Side-chain swaps in a nanobody against a Kp4 domain protein

The binder covered a largely helical surface, edged by loops, on a killer toxin Kp4 domain-containing protein from leotiomyceta fungi. Aromatic and aliphatic side chains lay there among amides and an arginine. No binding was measured; every structure and outcome here came from a prediction model.

Target sequence: MRYSVLLVLAAGLLAEAATLDNCRGGLTYCGQGLLRKGNYYADIINSLSAAGQSTDQDHVNFSLFLCRGNDDVPFQRFCGAGRCVDGGAGRSDYCS

Starting nanobody: DVQLVESGGGLVQPGGSLRLSCAASGFISSIAYMGWFRQAPGKEREFIGAINWSSGETFYAVSVKGRFTISRDNSKNTLYLQMNSLRPEDTAVYYCAALVPTPGPGGYFKTYWGQGTLVTVSS

Predicted starting complex, target first:
């Protein structure tokens, strides 16, 4: 029982440290926003490819991706060139 | 603007190796990412791998993992692709890409492309 309690506390601390990714789980991001926040280029490319989408400049920047944490950013939709909008701090981005 | 020039393509036997280079010039101080793509005749452009320019962290497509290695020389602003254990299906034009953030609110990343270098893995 003492080990189980200590392991839970250590796991909680490790989980907090592991959330140093720039995107918040549950929020939707423009690709351009993810690229500014962290190391998302390959994740964006892989997500677009898995969804059968083009990997061109417009799809990389102006698609919406759901942040599920730990570089997991599944493609949601393509907004169109120049039509992906930063929703502001703490809010999901959206297509215009 | 950024200019990218690929070199090192050519004819190689199956099982052989080649090293491609991509020299970046122009407004290179703001490059955020560089990467390699390839396009075989009649196929769509395929992602090979990328590097975050500031951190040096590399990422690879599953199709080339373990056979291809991306590296860089910051003093020469040059990206490399080491290709080992080459197969006929690796025959393609290989393109270097650079992502550069644009200035201004809600700025996006502009992608610059090189001209491509042909790699032929002979039968």
């Amino acid at each position: 029982m003492r080990y189980s309690v200590l392991l839970v506390l250590a796991a909680g601390l490790l989980a907090e440290a592991a959330t140093l990714d720039n995107c918040r789980g549950g929020l939707t991001y423009c690709g351009q926003g993810l690229l500014r926040k962290g190391n998302y280029y390959a994740d964006i490319i892989n997500s677009l490819s898995a969804a059968g989408q083009s990997t061109d400049q417009d799809h990389v920047n102006f698609s919406l991706f759901l942040c599920r944490g730990n570089d997991d950013v599944p493609f949601q939709r393509f907004c169109g060139a120049g039509r992906c909008v930063d929703g502001g701090a703490g809010r999901s981005d959206y297509c215009s | 603007d950024v200019q990218l020039v690929e070199s090192g393509g050519g004819l190689v036997q199956p099982g052989g190796s080649l090293r491609l280079s991509c020299a970046a010039s122009g407004f290179i101080s703001s490059i955020a990412y560089m990467g390699w793509f390839r396009q075989a005749p009649g196929k769509e452009r395929e992602f090979i791998g990328a590097i975050n320019w500031s951190s040096g962290e590399t990422f690879y497509a599953v199709s080339v993992k373990g056979r291809f290695t991306i590296s860089r020389d910051n003093s020469k602003n040059t990206l490399y692709l080491q290709m080992n254990s080459l197969r006929p299906e690796d025959t393609a034009v290989y393109y270097c890409a650079a992502l550069v953030p644009t200035p201004g609110p809600g700025g996006y990343f502009k992608t610059y492309w090189g001209q491509g270098t042909l790699v032929t893995v002979s039968s």

Numbering is sequential along each chain and follows no antibody scheme. In the starting model, the binder's Tyr33 (CDR1), Phe37 (framework), Ala50 (CDR2) and Leu99 (CDR3) surrounded target Tyr41. CDR2 also hydrogen-bonded to target Asn39, while CDR3 residues 107 to 111 ran across the target's Gln32, Leu35, Arg36, Gln57, Asn61 and Phe62. All swaps were in the binder, and each mutant was built on and compared with the running best, initially this starting design.

Mutant 1. Gly106→Gln, Phe109→Gln and Thr111→Trp, all in CDR3, were predicted to be very harmful. Phe109 had rested against target Gln32, Leu35 and Arg36, and the backbone of Thr111 had hydrogen-bonded to target Gln57. The mutant could not be placed reliably, so lost aromatic packing and added bulk were only possible explanations.

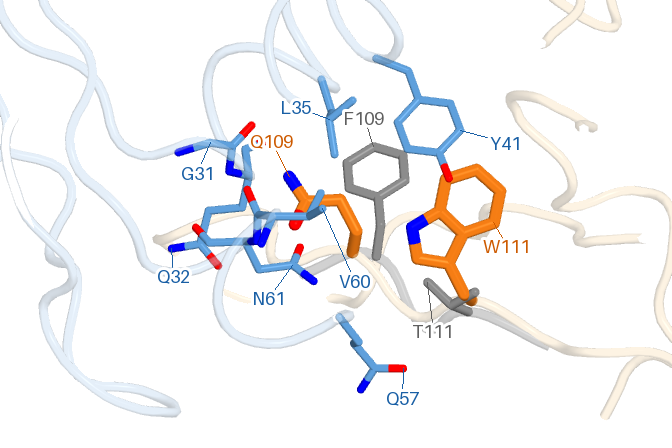
Phe109→Gln and Thr111→Trp laid onto the earlier pose near target Gln32, Leu35, Tyr41 and Gln57, with old side chains gray, new ones orange and target residues blue. Throughout, dashed lines are the polar contacts of just the one model drawn; the discussion ignores those that don't recur across predictions.

Mutant 2. Tyr108→Met and Lys110→His in CDR3 were predicted to be helpful, giving a new running best. Methionine kept the tyrosine's contacts with target Asn61 and Phe62 and also reached Gln57. The histidine only grazed that glutamine, against which the lysine had packed. A flexible nonpolar chain may have fitted this patch better than a ring, although neither swap was tested alone.

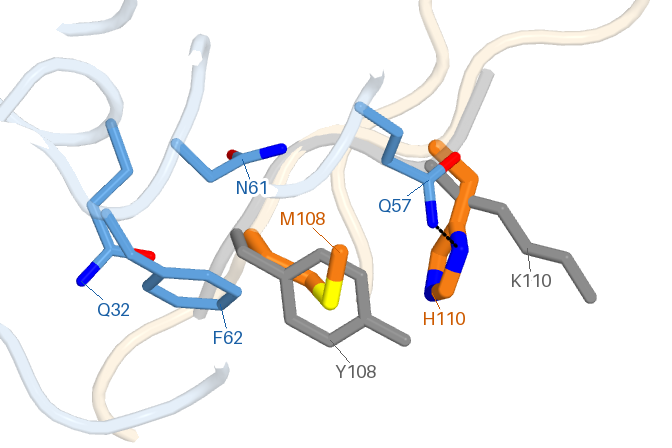
Tyr108→Met and Lys110→His beside target Gln32, Gln57, Asn61 and Phe62.

Mutant 3. For Gly107→Trp and His110→Asn in CDR3, the predicted effect was strongly negative. Tryptophan kept the backbone hydrogen bond to target Arg36 and added packing against it, while asparagine bonded to target Gln57. These gains did not explain the result; perhaps the loop needed glycine's conformational freedom.

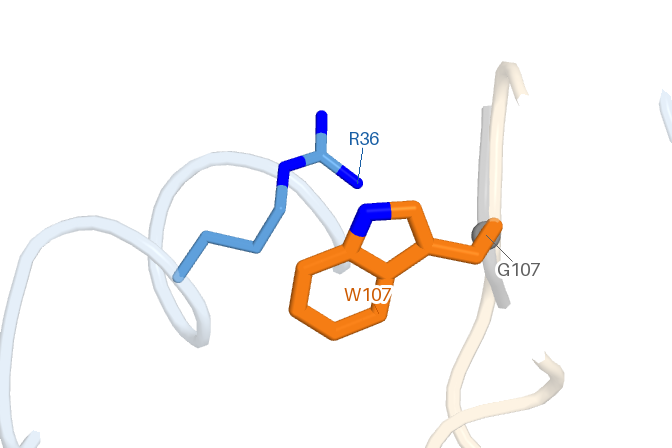
Gly107→Trp next to target Arg36.

Mutant 4. Gly107→Leu with Met108→Leu had a large negative predicted effect. Leu107 leaned on target Arg36, and Leu108 touched target Gln32 in place of Gln57. Over in CDR1, Tyr33 lost its packing on target Leu35 and its bonds to the Leu35 and Gly38 backbone, bonding to Asn39 instead. The CDR3 changes seemed to have disturbed the seating of another loop.

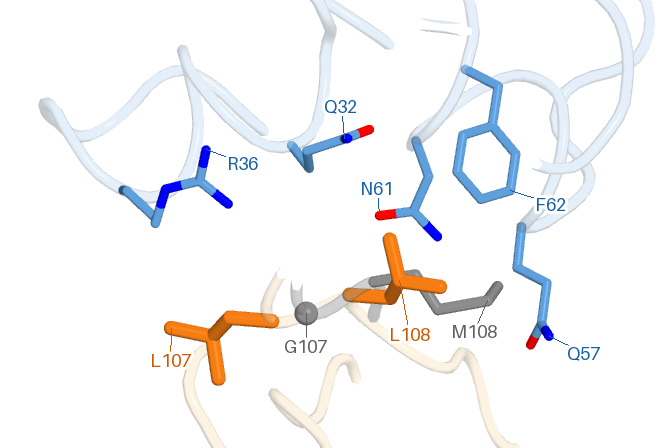
Gly107→Leu and Met108→Leu among target Gln32, Arg36, Gln57, Asn61 and Phe62.

Mutant 5. The CDR3 pair Pro101→Glu and Phe109→Lys was predicted to be very harmful and gave no dependable pose. Pro101 had only brushed target Arg36, though it may have stiffened the loop. Lysine would have replaced the ring at 109 with a positive charge near that same arginine, plausibly a poor exchange.

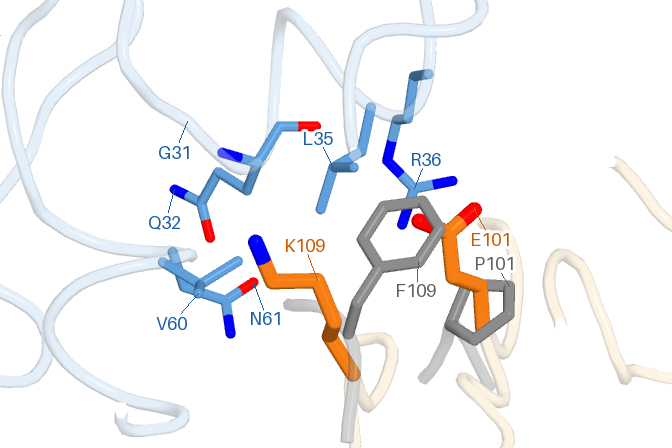
Pro101→Glu and Phe109→Lys superimposed on the earlier pose, with target Gln32, Leu35, Arg36 and Asn61.

Mutant 6. Tyr33→Phe in CDR1, with Gly106→Asp and His110→Val in CDR3, had a positive predicted effect, and all three were carried forward. Phe33 gave up the hydroxyl's bonds to the target backbone but still packed against Leu35, Asn39 and Tyr41, suggesting that the ring was sufficient. The backbone of binder Pro105 gained a bond to target Arg36. Val110 scarcely met the target, and Asp106 sat near target Asp86, normally an unfavorable pairing of charges.

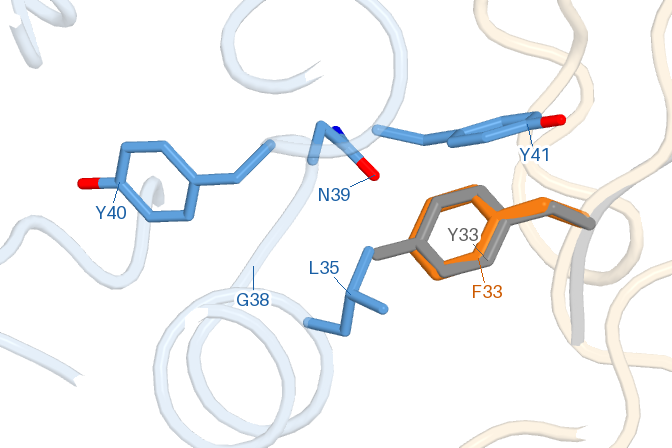
Tyr33→Phe against target Leu35, Gly38, Asn39 and Tyr41.

Mutant 7. Asp106→Gly and Thr111→Met were together predicted to be harmful. Glycine removed the like charge near target Asp86, and Met111 kept its backbone bond while packing against target Tyr41 and Gln57. However, binder Phe37 lost contact with Tyr41, so the methionine may have gained its place at the framework's expense.

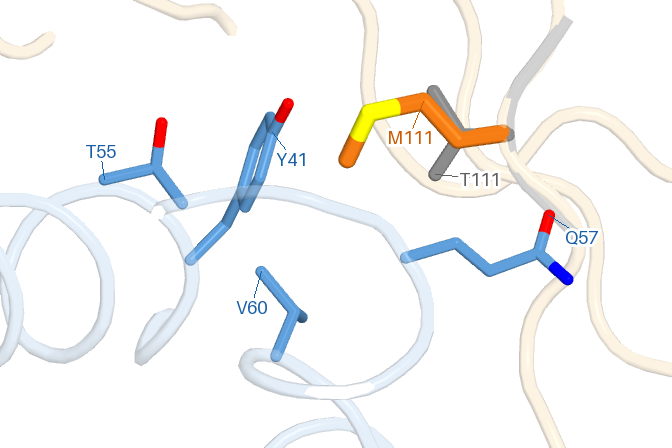
Thr111→Met with target Tyr41, Thr55, Gln57 and Val60.

Mutant 8. Asp106→Gly with Val110→Lys was predicted to be harmless but no improvement, and the running best stood. Both new residues only skimmed the target, and binder Pro105 lost its bond to target Arg36 at no evident cost. This tolerance pointed indirectly to Met111 as the problem in mutant 7, and to Phe33 as the useful change in mutant 6.

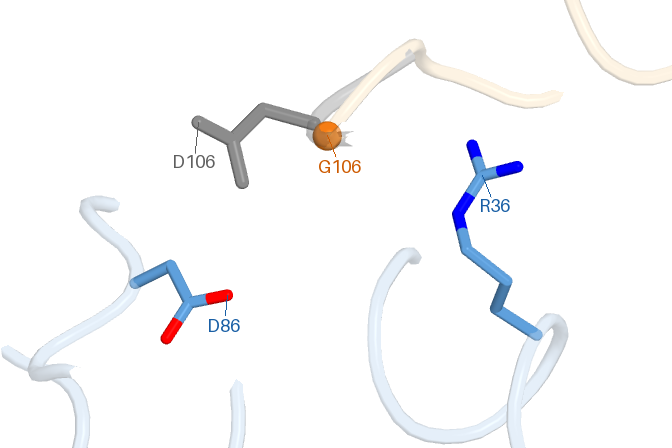
Asp106→Gly near target Arg36 and Asp86.

Mutant 9. The predicted effect of Asp106→Pro and Phe109→Asp was strongly negative. No trustworthy pose emerged. A short carboxylate was unlikely to replace the ring's packing against target Leu35, even with Arg36 nearby, and proline may also have constrained CDR3 awkwardly.

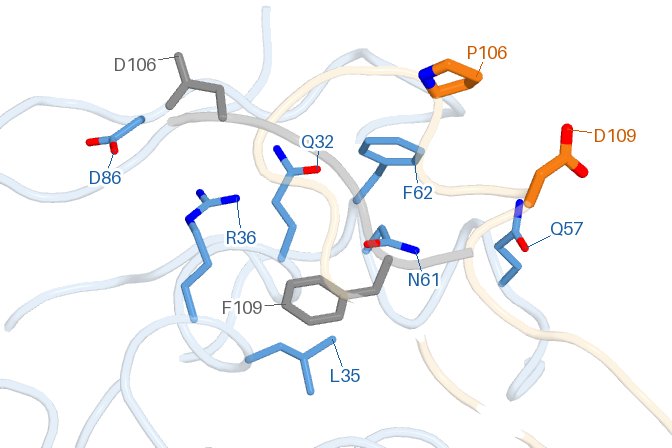
Asp106→Pro and Phe109→Asp overlaid on the earlier pose near target Gln32, Leu35, Arg36 and Asp86.

Mutant 10. Ala50→Met in CDR2 and Thr111→Met in CDR3 were predicted to be very harmful. Both methionines touched target Tyr41, as did framework Phe47, but binder Phe33 lost its hold on that ring. Binder Asn52 also stopped packing against target Asn39, and position 111 lost its backbone bond to target Gln57. The likeliest reading was overcrowding around Tyr41.

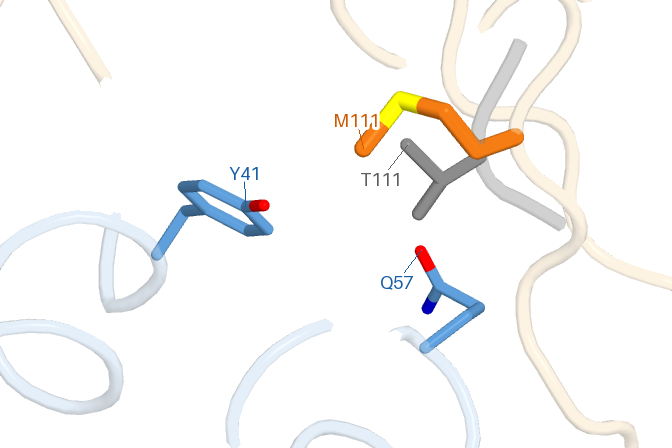
Thr111→Met beside target Tyr41 and Gln57.

Mutant 11. Within CDR2, Ala50→Trp and Glu57→Gln had a large negative predicted effect, leaving the binder's placement uncertain. Ala50 had sat directly against target Tyr41, where there was probably little room for an indole. Glu57 had hydrogen-bonded to target Asn39, and its share of the loss could not be separated.

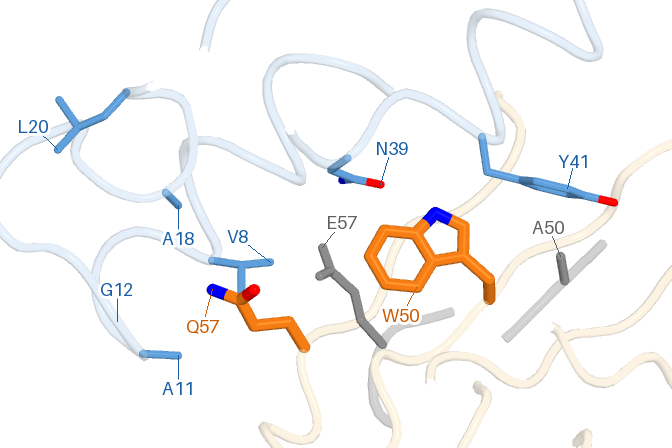
Ala50→Trp and Glu57→Gln, with target residues including Leu20, Asn39 and Tyr41.

Mutant 12. Glu57→Asp in CDR2 and Phe109→Tyr in CDR3 were predicted to be helpful, and this became the running best. The shorter acid still bonded to target Asn39. Tyr109 preserved the packing against target Gln32, Leu35 and Arg36 and the backbone bond to Asn61, and added a hydrogen bond to the Arg36 backbone. Gaining a polar anchor without sacrificing the ring was an attractive explanation, though Asp57 may have contributed.

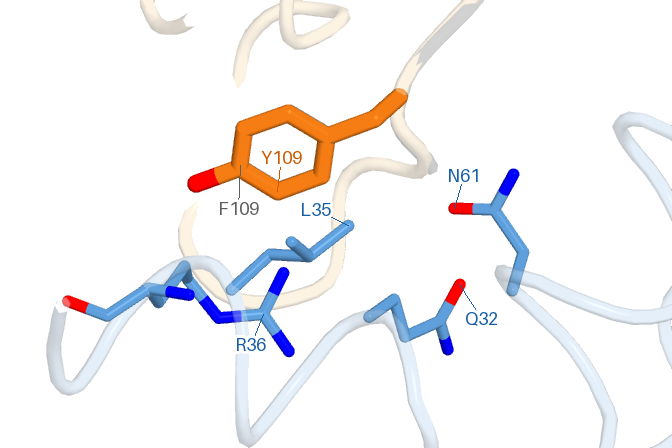
Phe109→Tyr among target Gln32, Leu35, Arg36 and Asn61.

Mutant 13. With Met108→Gln and Thr111→Tyr, the predicted effect was strongly negative. Gln108 traded packing on target Gln57 for a hydrogen bond, and Tyr111 made new contacts with target Tyr41, Thr55 and Asp56. Meanwhile, target Asn39 lost its packing with binder Asn52 and its bond to binder Asp57. Extra contacts in CDR3 had apparently come at the cost of the CDR2 fit.

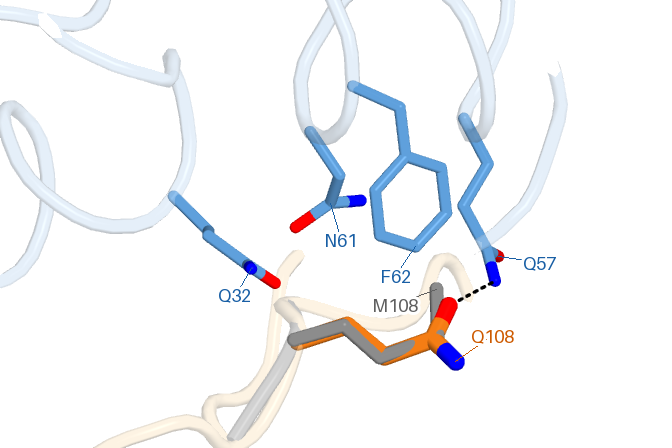
Met108→Gln near target Gln32, Gln57, Asn61 and Phe62.

Mutant 14. Two reversions, Phe33→Tyr and Tyr109→Phe, together with Thr111→Met, were predicted to be very harmful. Tyr33 regained a bond to the backbone of target Gly38, while position 109 lost its bond to that of target Arg36. As in mutant 7, Met111 reached target Tyr41 and binder Phe37 lost it, again suggesting competition for the ring.

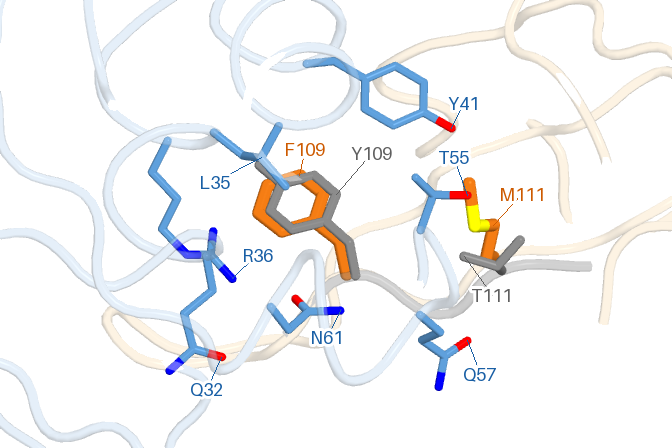
Tyr109→Phe and Thr111→Met with target Leu35, Arg36, Tyr41 and Gln57.

Mutant 15. Asp57→Phe in CDR2 and Ala97→Val at the base of CDR3 had an essentially neutral predicted effect and were not kept. Phe57 replaced the hydrogen bond to target Asn39 with packing, Val97 stayed at the fringe of target Tyr41, and binder Arg45 gained a bond to target Thr55. An acid at binder position 57 thus appeared dispensable.

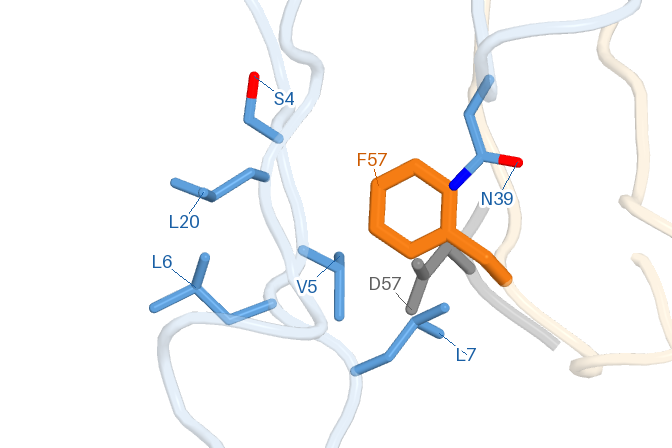
Asp57→Phe with target Ser4 to Leu7, Leu20 and Asn39.

Mutant 16. Asp106→Arg and Tyr109→Leu were predicted to be very harmful, and the model found no convincing arrangement. Arginine might have been expected to complement target Asp86. Leucine, however, lacked the flat face that had lain against target Gln32, Leu35 and Arg36, hinting that hydrophobicity alone was insufficient at 109.

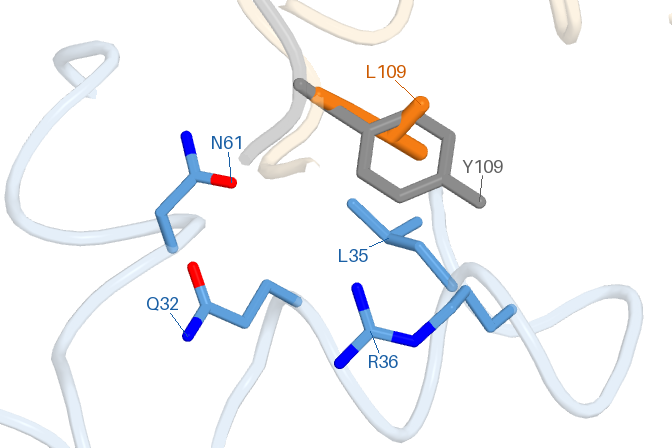
Tyr109→Leu laid onto the earlier pose beside target Gln32, Leu35, Arg36 and Asn61.

Mutant 17. Phe33→Tyr in CDR1 with Leu99→Thr in CDR3 had a strongly negative predicted effect, with no reliable pose. Both original residues had packed against target Leu35 and Tyr41. Since earlier designs had docked with Tyr33, suspicion fell mainly on the shorter, more polar threonine.

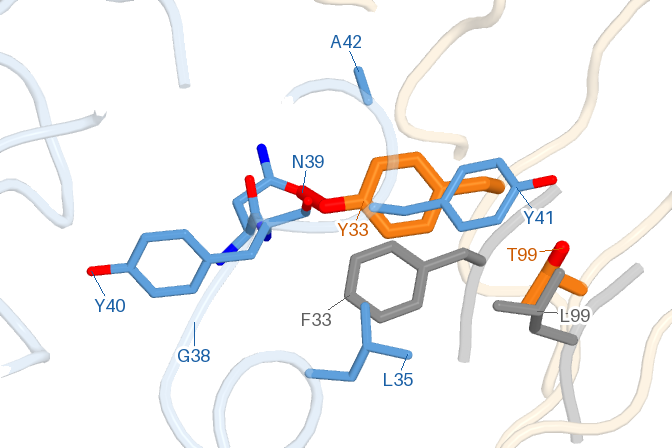
Phe33→Tyr and Leu99→Thr near target Leu35, Gly38, Asn39 and Tyr41.

Mutant 18. Ala50→Ser in CDR2 and Thr111→Val in CDR3 were predicted to be very harmful. The complex was too uncertain for contacts to explain why such small changes cost so much. Serine would have added a hydroxyl against target Tyr41, and valine removed one near target Gln57, so polarity may have mattered as well as size.

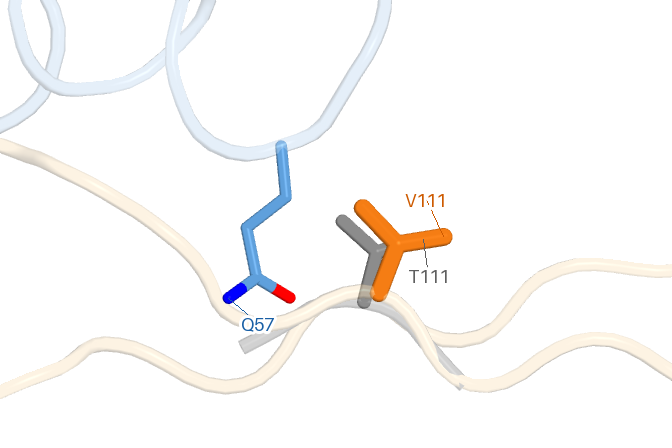
Thr111→Val superimposed on the earlier pose next to target Gln57.

The best design overall was mutant 12, predicted to be far better than the start. It carried Tyr33→Phe, Glu57→Asp, Gly106→Asp, Tyr108→Met, Phe109→Tyr and Lys110→Val.

Final nanobody: DVQLVESGGGLVQPGGSLRLSCAASGFISSIAFMGWFRQAPGKEREFIGAINWSSGDTFYAVSVKGRFTISRDNSKNTLYLQMNSLRPEDTAVYYCAALVPTPGPDGMYVTYWGQGTLVTVSS

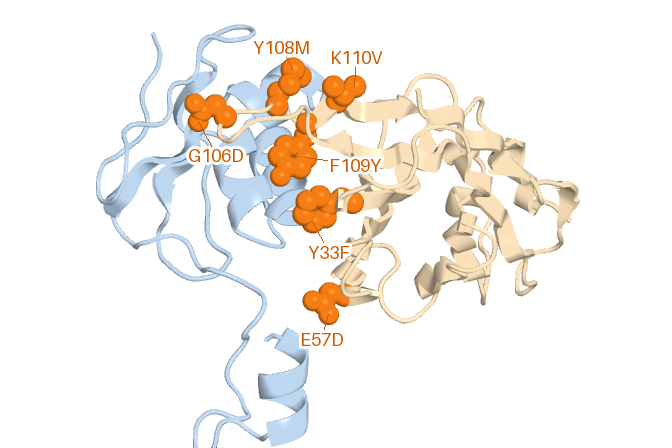
The final complex, with the target pale blue, the binder pale orange and side chains that differ from the start as orange spheres.

For this target, the predictions favored a snug, nonpolar enclosure of its Tyr41 by binder Phe33, Phe37, Ala50 and Leu99. Alongside, binder Phe47 and Phe59 covered target Ala42, and binder Asn52 bonded to target Asn39, although those three were never varied. In CDR3 they favored an aromatic ring at 109, with tyrosine able to bond to the target's Arg36 backbone; every mutant lacking a ring there lost a reliable pose. The preferred neighbors were glycine at 107, flexible methionine at 108 and threonine at 111. Binder positions 57, 106 and 110 were more forgiving.

The predictions argued against side chains at 107, a small polar residue at 99, and replacing Ala50 or Thr111, particularly with bulk directed at target Tyr41. Because swaps always came in groups, these preferences remained inferences, but new contacts repeatedly failed to pay off when established ones were lost elsewhere.